# Designing a minibinder against cytidylate kinase

The target is cytidylate kinase from Euryarchaeota, an enzyme that phosphorylates CMP. The site is largely helical, with hydrophobic side chains set among many charged ones.

Target sequence: MGKGLVVTISGPPGSGKSTLAKLLSKRDCFKLISIGEIFREMARERGMSLEEFSERALRDLRIDEELDRKQKEIVESLRDKEENLVVDSRLGGWILEDADLKVYLHAPLEVRGRRVSERDGIPLEEAIERIRKRECMERERYMRAYGIDLEDIAPYDLIINSEKWEPEGLLKIIECALKFLKGGRSPC

The starting binder, 68 residues long: MTIEEKREKLRELKEKIPKSDPILQKLLQIFIKHPEFPSPFSYEALEEIFEENGYGDIFDEMFSILFS

Co-folded model of the target and the binder:
């Protein structure tokens, strides 16, 4: 009896990360695991409302370390039950060291800005500025909190510029990668 | 932008969320109380919660206010 497959998908805002994770979940028998779901579970375990836990998390940075442990625990538990998992997480590739495939999606800032502009109905220059500010802040915060540079691609097995492919194309690339992993496992 | 200017803009943004969505109302109030967001994981989790409820654009605007 084998363990389920674990795929992580990470990337900056507007890279297509969540779209790809949802496609993999819908089309290839993967269960989607997200940071929001884990956060809600942590609140439930403490008997706290979501807003009570959120306010505590802002004041207690040790909750980030607990999120890391919880993410690992949930993933290991589900893969031990032979669940195939896709993890949609900014740090999943760093934290889930034993994931079978760690994917990083990126795209040029202008491309990501255009996607946000169309999604939110705002001018392109405004979308680009919002993304730039967010990325700068996130990179600084993750470096300070973990010593991790979000732009460092070292932990990833597959790095894709998502500009070049439609979402279905990206899915086919991931399916091919899974088919040929050393050790011969495949989903479904 | 000063802390108080950020709070005023966040209060205006909060008025755009329907009263029928009390969880998002309360979450936005937390940002009004605490304009800095100290935790990378907590931020990503809260962003996902806003997006699941159809308010990803509101979260993006809130972020722009917080870090202006």
């Amino acid at each position: 009896m084998g363990k389920g497959l674990v795929v992580t998908i990470s990337g900056p805002p507007g890279s297509g990360k969540s779209t790809l994770a949802k496609l993999l979940s819908k089309r290839d028998c993967f269960k989607l695991i997200s940071i929001g779901e884990i956060f809600r579970e942590m609140a439930r375990e403490r008997g706290m409302s979501l807003e009570e836990f959120s306010e505590r998390a802002l004041r207690d940075l040790r909750i980030d370390e607990e999120l890391d442990r919880k993410q690992k625990e949930i993933v290991e538990s589900l893969r031990d039950k032979e669940e195939n998992l896709v993890v949609d997480s900014r740090l999943g590739g760093w934290i889930l060291e034993d994931a079978d495939l760690k994917v990083y999606l990126h795209a040029p800032l202008e491309v990501r800005g255009r996607r946000v502009s169309e999604r939110d109905g705002i001018p392109l220059e405004e979308a680009i500025e919002r993304i730039r500010k967010r990325e700068c802040m996130e990179r600084e915060r993750y470096m300070r909190a973990y010593g991790i540079d979000l732009e460092d691609i070292a932990p990833y097995d597959l790095i894709i510029n998502s500009e070049k492919w439609e979402p279905e194309g990206l899915l086919k690339i991931i399916e091919c990668a899974l088919k040929f992993l050393k050790g011969g496992r495949s989903p479904c | 932008m000063t802390i108080e200017e950020k709070r005023e803009k966040l209060r205006e943004l909060k008025e755009k969320i329907p009263k029928s969505d009390p969880i998002l109302q309360k979450l936005l109030q937390i940002f009004i109380k605490h304009p800095e967001f100290p935790s990378p994981f907590s931020y990503e989790a809260l962003e996902e919660i806003f997006e699941e409820n159809g308010y990803g654009d509101i979260f993006d605007e809130m972020f722009s206010i917080l870090f202006s």

All structures and binding effects described here are computed predictions rather than measurements. Each design modifies the parent sequence, meaning the best one so far.

## I30A

Binder I30, in helix 2, lies against target E51 and E55. What happens when it shrinks to alanine?

The design scores about level with the parent sequence, which stays. A30 only grazes target E55 and L58, suggesting that bulk here matters little.

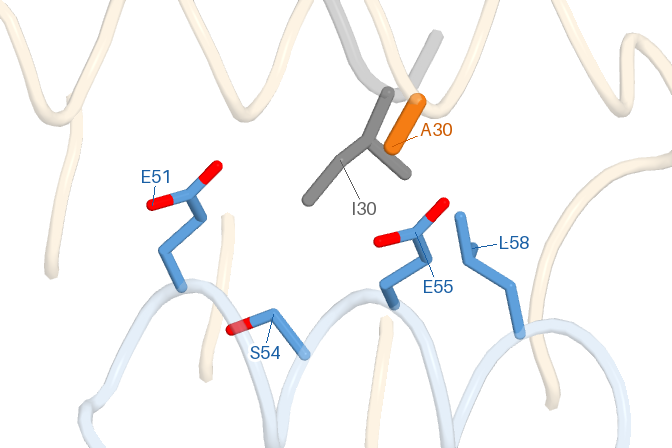
I30A, with the old side chain gray, the new one orange, and target E51, S54, E55 and L58 blue. Throughout, dashed lines are the polar contacts of just the one model drawn; some don't hold up in repeat predictions, and the text doesn't count them.

## I30M + E36K + S39F + E48F

Binder I30 touches target E51 and E55, while loop residue E36 has no steady partner. Binder S39 hydrogen-bonds to target D64 and R141, and binder E48 to target S34 and G36. How does replacing all four fare?

It is a predicted loss, with no reliable placement of the binder. Lost hydrogen bonds may contribute, but no substitution can be singled out.

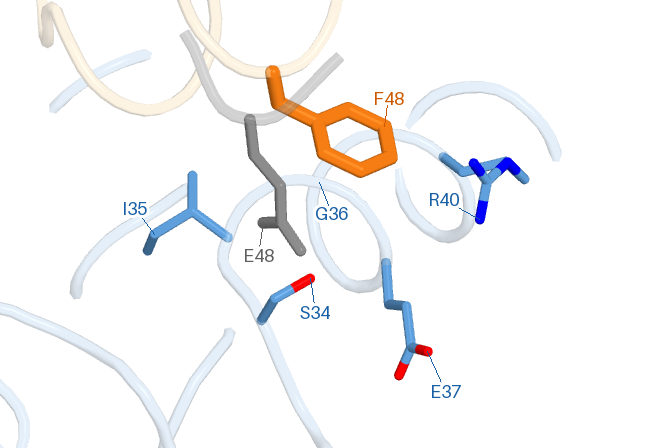
E48F beside target S34, G36 and R40.

## E48D

Binder E48, in helix 3, hydrogen-bonds to target S34 and the G36 backbone. What if the acid is one carbon shorter?

This design scores above the parent sequence and replaces it. D48 hydrogen-bonds to the backbone of target I35 and G36. The shorter side chain probably seats its carboxylate better against those amides, despite the like charge of target D88 nearby.

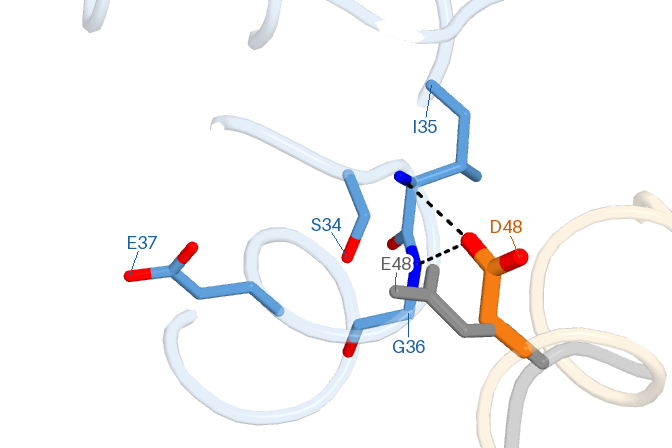
E48D beside target S34, I35 and G36.

## E51L

The binder's E51, in helix 3, forms a salt bridge with target R119. What does leucine do there?

It makes a poorer predicted binder. L51 hardly reaches the arginine, and losing the charge pair is the likely cost.

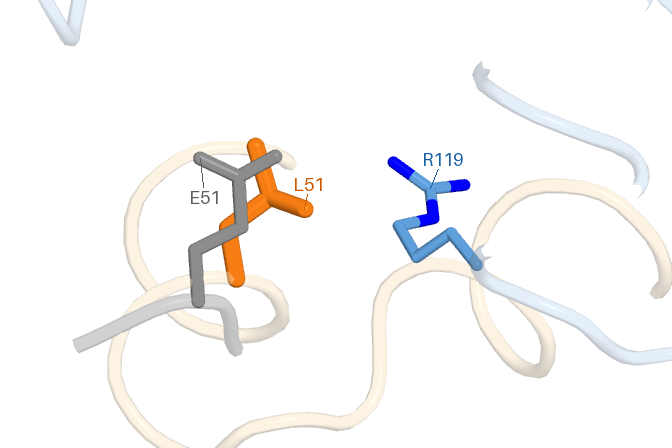
Binder E51L beside target R119.

## S39Y

Binder loop residue S39 now rests against target L58. Does an aromatic ring change anything?

The prediction hardly moves, so serine stays. Y39 only brushes target R141, apparently finding little surface to cover.

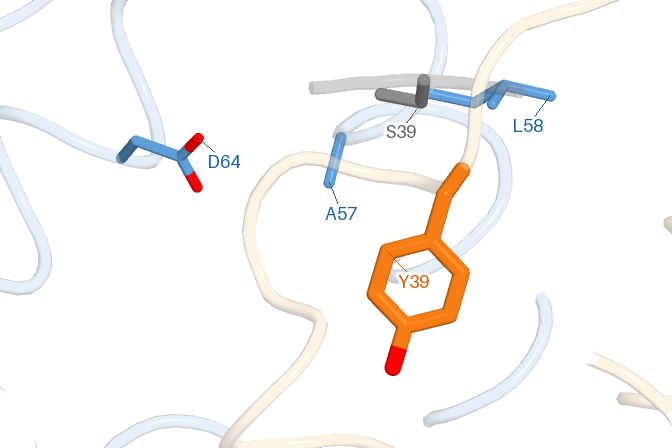
S39Y beside target A57, L58 and D64.

## E47W + F67V

Binder E47, in helix 3, pairs with target R134, and binder F67, in helix 4, touches target M137. What follows from enlarging one and shrinking the other?

The design is predicted to bind more weakly. W47 lies against target R119 and R134, and V67 against target K133. The salt bridges from binder E47 and E51 disappear, which may matter, as may the lost methionine contact.

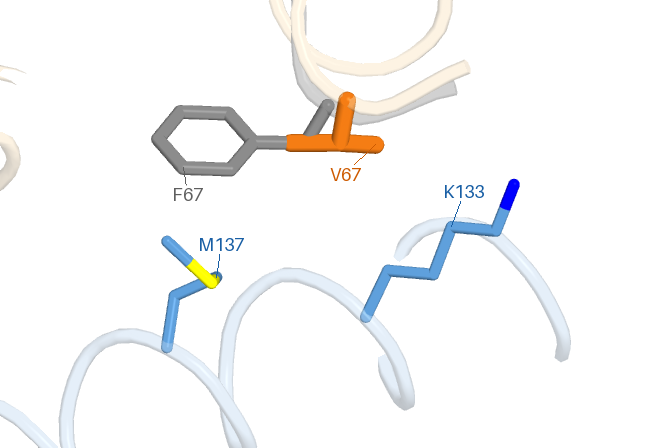
F67V beside target K133 and M137.

## E44Q + D48E

Binder E44, in helix 3, pairs with target K17 and hydrogen-bonds to the target's R90 backbone, while D48 holds the backbone of target I35 and G36. Suppose the first loses its charge and the second lengthens?

The result scores below the parent sequence. Q44 retains only target I35, and E48 only target G36. Undoing E48D probably hurts, leaving the share of E44Q uncertain.

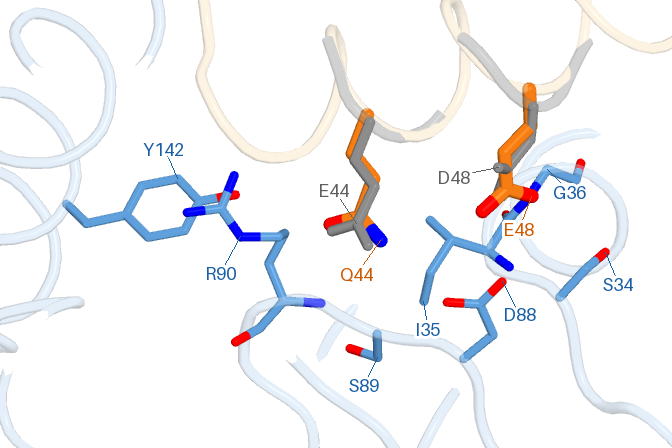
E44Q + D48E beside target I35, G36 and R90.

## L27A

Binder L27, in helix 2, only skims target L50, E51 and S54. How much difference can alanine make?

The predicted loss is large, and the binder cannot be placed with confidence. Such light contacts do not explain this; perhaps leucine supports the binder's own fold.

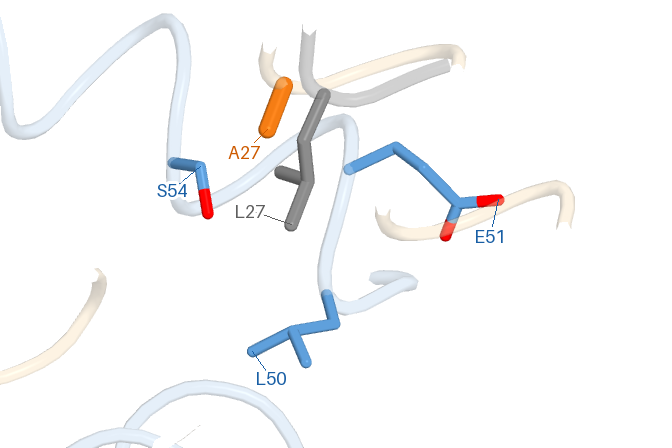
L27A beside target L50, E51 and S54.

## E47V + E51K

Binder E47 and E51 pair with target R134 and R119, respectively. What if one charge is removed and the other reversed?

This design scores far below the parent sequence and yields no dependable bound structure. Neither replacement can form a salt bridge with arginine, and the lysine may be repelled.

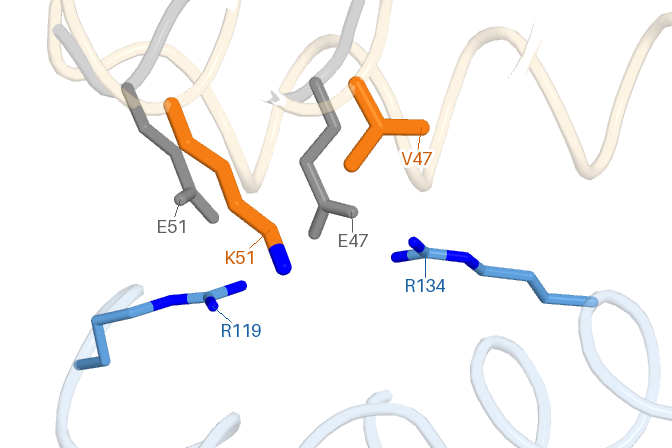
Binder E47V + E51K beside target R119 and R134.

## I23E

Binder I23, in helix 2, makes faint contact with target L50 and E51. How does an acid fare here?

It brings a predicted gain and is carried forward. E23 forms a salt bridge with target R40, the likely benefit, and lies against target L50. Binder L27 also settles onto target L50 and E51.

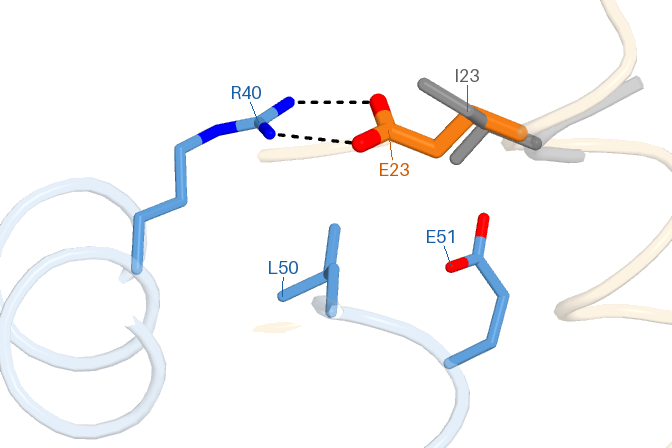
I23E beside target R40, L50 and E51.

## I30V + F41M + Y43Q + D57E

Binder I30 touches target E51 and E55. In helix 3, F41 meets target D64 and Y142 while Y43 lacks a steady partner, and in helix 4, D57 touches target D120. What comes of changing them together?

The design is predicted to bind more tightly and becomes the parent sequence. M41 fits against target D64, L67, D68 and Y146, and Q43 hydrogen-bonds to target E138 and R141. V30 and E57 keep the same neighbors, while binder E51 loses its salt bridge. Flexible methionine may suit its pocket better, but the credit belongs to the set.

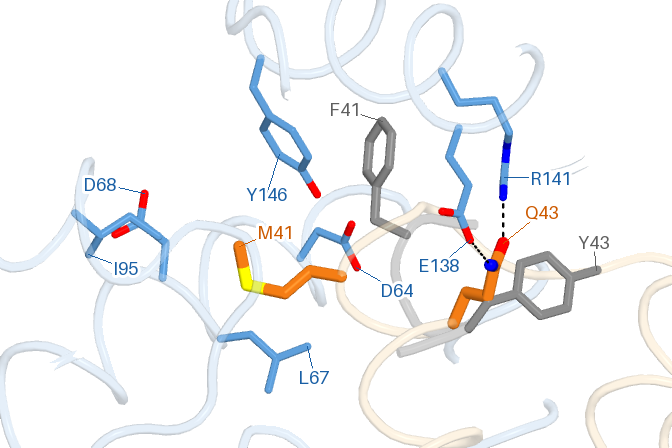
F41M + Y43Q beside target L67, E138, R141 and Y146.

## E36M

Binder loop residue E36 scarcely reaches target L58. Does a hydrophobic side chain behave differently?

Predicted binding is essentially unchanged, and E36 stays. M36 is just as peripheral, which probably explains the tie.

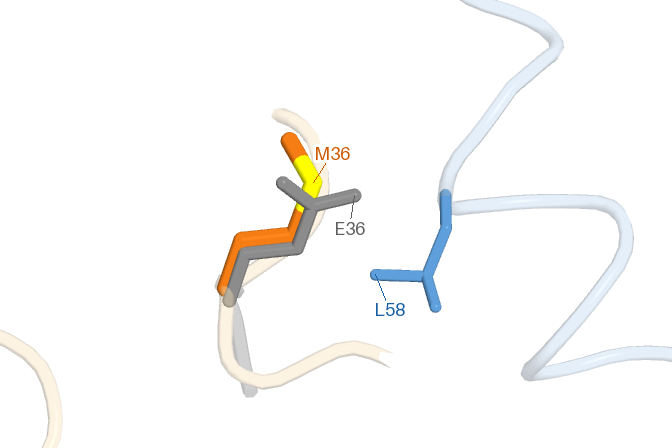
E36M beside target L58.

## S42M + S64D

Binder S42, in helix 3, hydrogen-bonds to target D64, while binder S64, in helix 4, currently has no stable contact. What does replacing both serines do?

It gives a better predicted binder, and both substitutions are kept. M42 nestles among target F39, S54, A57 and L58, and the binder's new D64 pairs with target R130. Hydrophobic burial, charge pairing or both could be responsible.

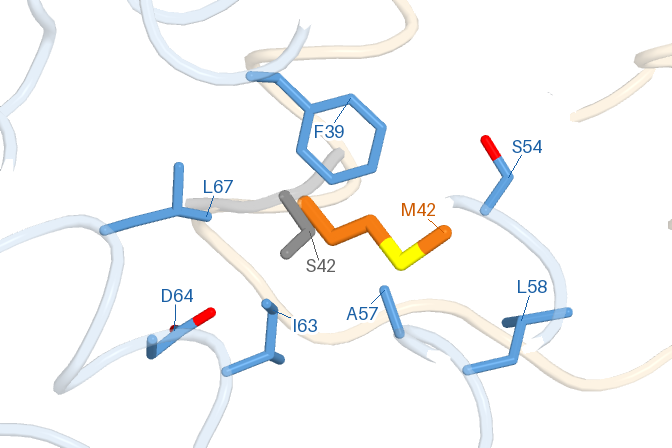
S42M beside target F39, S54, A57 and L58.

## Q43N

Binder Q43 hydrogen-bonds to target E138 and R141. Does shortening the amide side chain matter?

The design scores about the same, so Q43 remains. N43 loses those bonds and merely grazes target R134 and E138, suggesting that they add little net benefit.

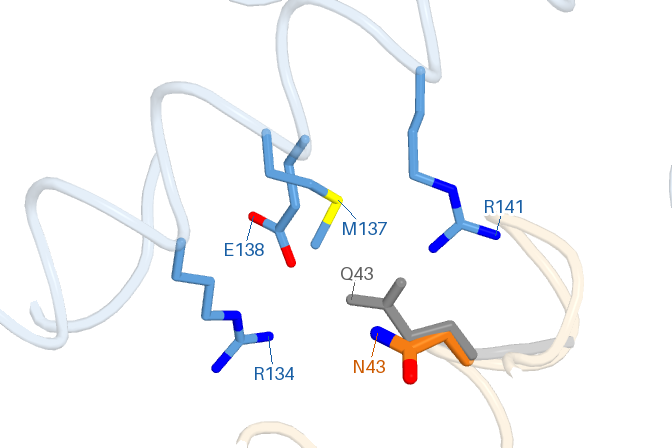
Q43N beside target R134, E138 and R141.

## S39P

Binder S39 now hydrogen-bonds to target D64. How does the loop respond to proline?

There is no clear predicted change, and serine is retained. P39 rests against target L61 and D64, possibly offsetting the lost bond.

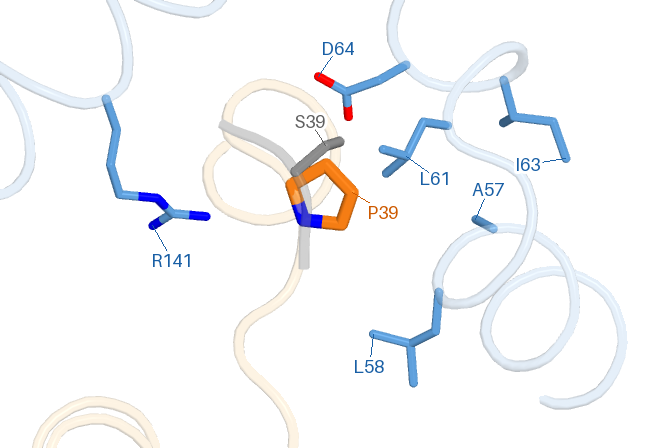
S39P beside target L61 and D64.

## E23P + K26Y + L27F + E44A

Binder E23 and K26 pair with target R40 and E51, L27 touches target L50 and E51, and E44 hydrogen-bonds to the target's R90 backbone. What does a less polar set achieve?

It produces a large predicted loss. P23 and Y26 touch target L50 and E51 without salt bridges, F27 meets target F39, L50 and S54, and A44 hardly reaches target I35. Lost polar contacts probably outweigh the new packing, though the individual effects cannot be separated.

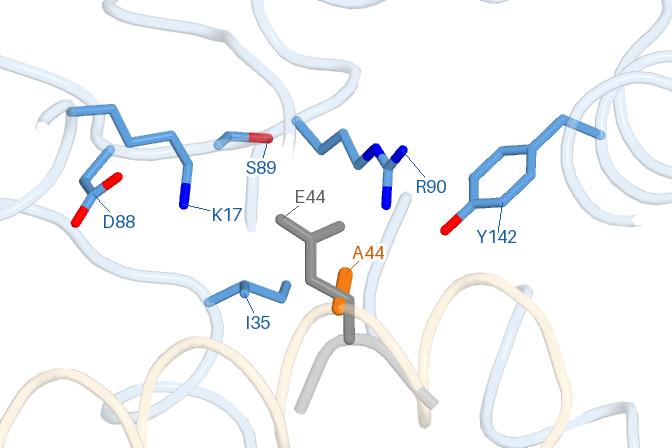
E44A beside target I35, S89 and R90.

## S39V + I49Y

Binder S39 hydrogen-bonds to target D64, and I49, in helix 3, sits against target G36, R40 and L50. What if both grow?

The design is predicted to bind far more weakly. V39 contacts target L58, R59, L61 and D64, Y49 loses target G36, and binder E23 no longer pairs with target R40. Since position 39 tolerates tyrosine and proline, crowding by Y49 is a plausible cause, although it is not tested alone.

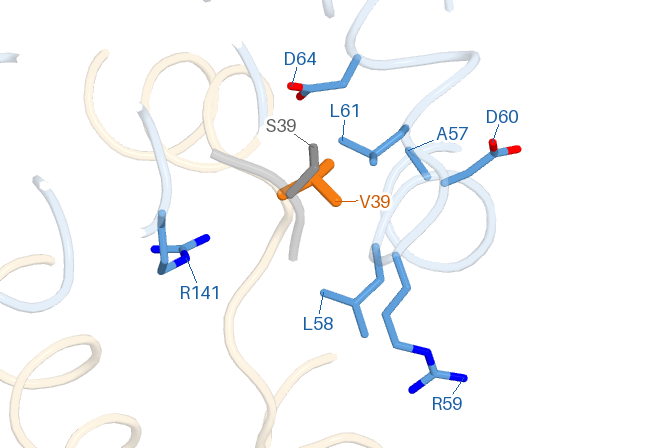
S39V beside target L58, R59, L61 and D64.

## What this target wants from a binder

The best design scores far above the start and has a confidently predicted interface. It carries I23E + I30V + F41M + S42M + Y43Q + E48D + D57E + S64D.

Final sequence: MTIEEKREKLRELKEKIPKSDPELQKLLQVFIKHPEFPSPMMQEALEDIFEENGYGEIFDEMFDILFS

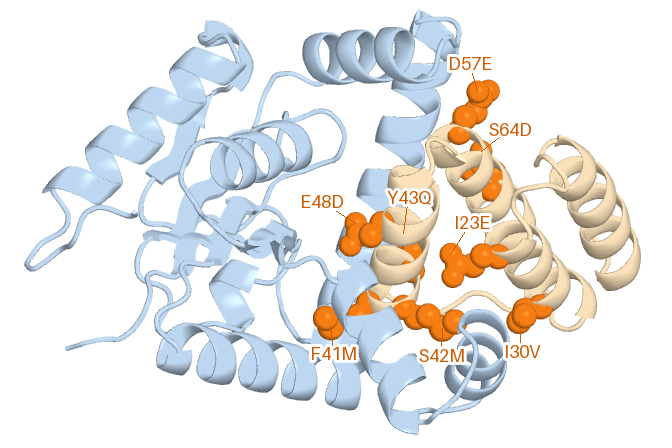
The final complex, with the target pale blue, the binder pale orange and the substituted side chains as orange spheres.

The predictions favor a hydrophobic center on binder helix 3: M41 against target L67 and Y146, M42 and A45 against target F39, and I49 against target L50. Around it they favor acids. Binder D48 and E44 engage the target's backbone, while binder E23 and E52 pair with target R40, binder E47 and D60 with target R134, and binder D64 with target R130. Of the gains, only E48D and I23E are shown in isolation.

Along helix 2, the favored design keeps leucine at 27 and lysines at 26 and 33, which face target E51 and E55. Binder positions 30, 36, 39 and 43 tolerate the single substitutions tried. The predictions argue against trimming binder L27 or stripping acids from helix 3 and, less certainly, against a bulky ring at binder position 49.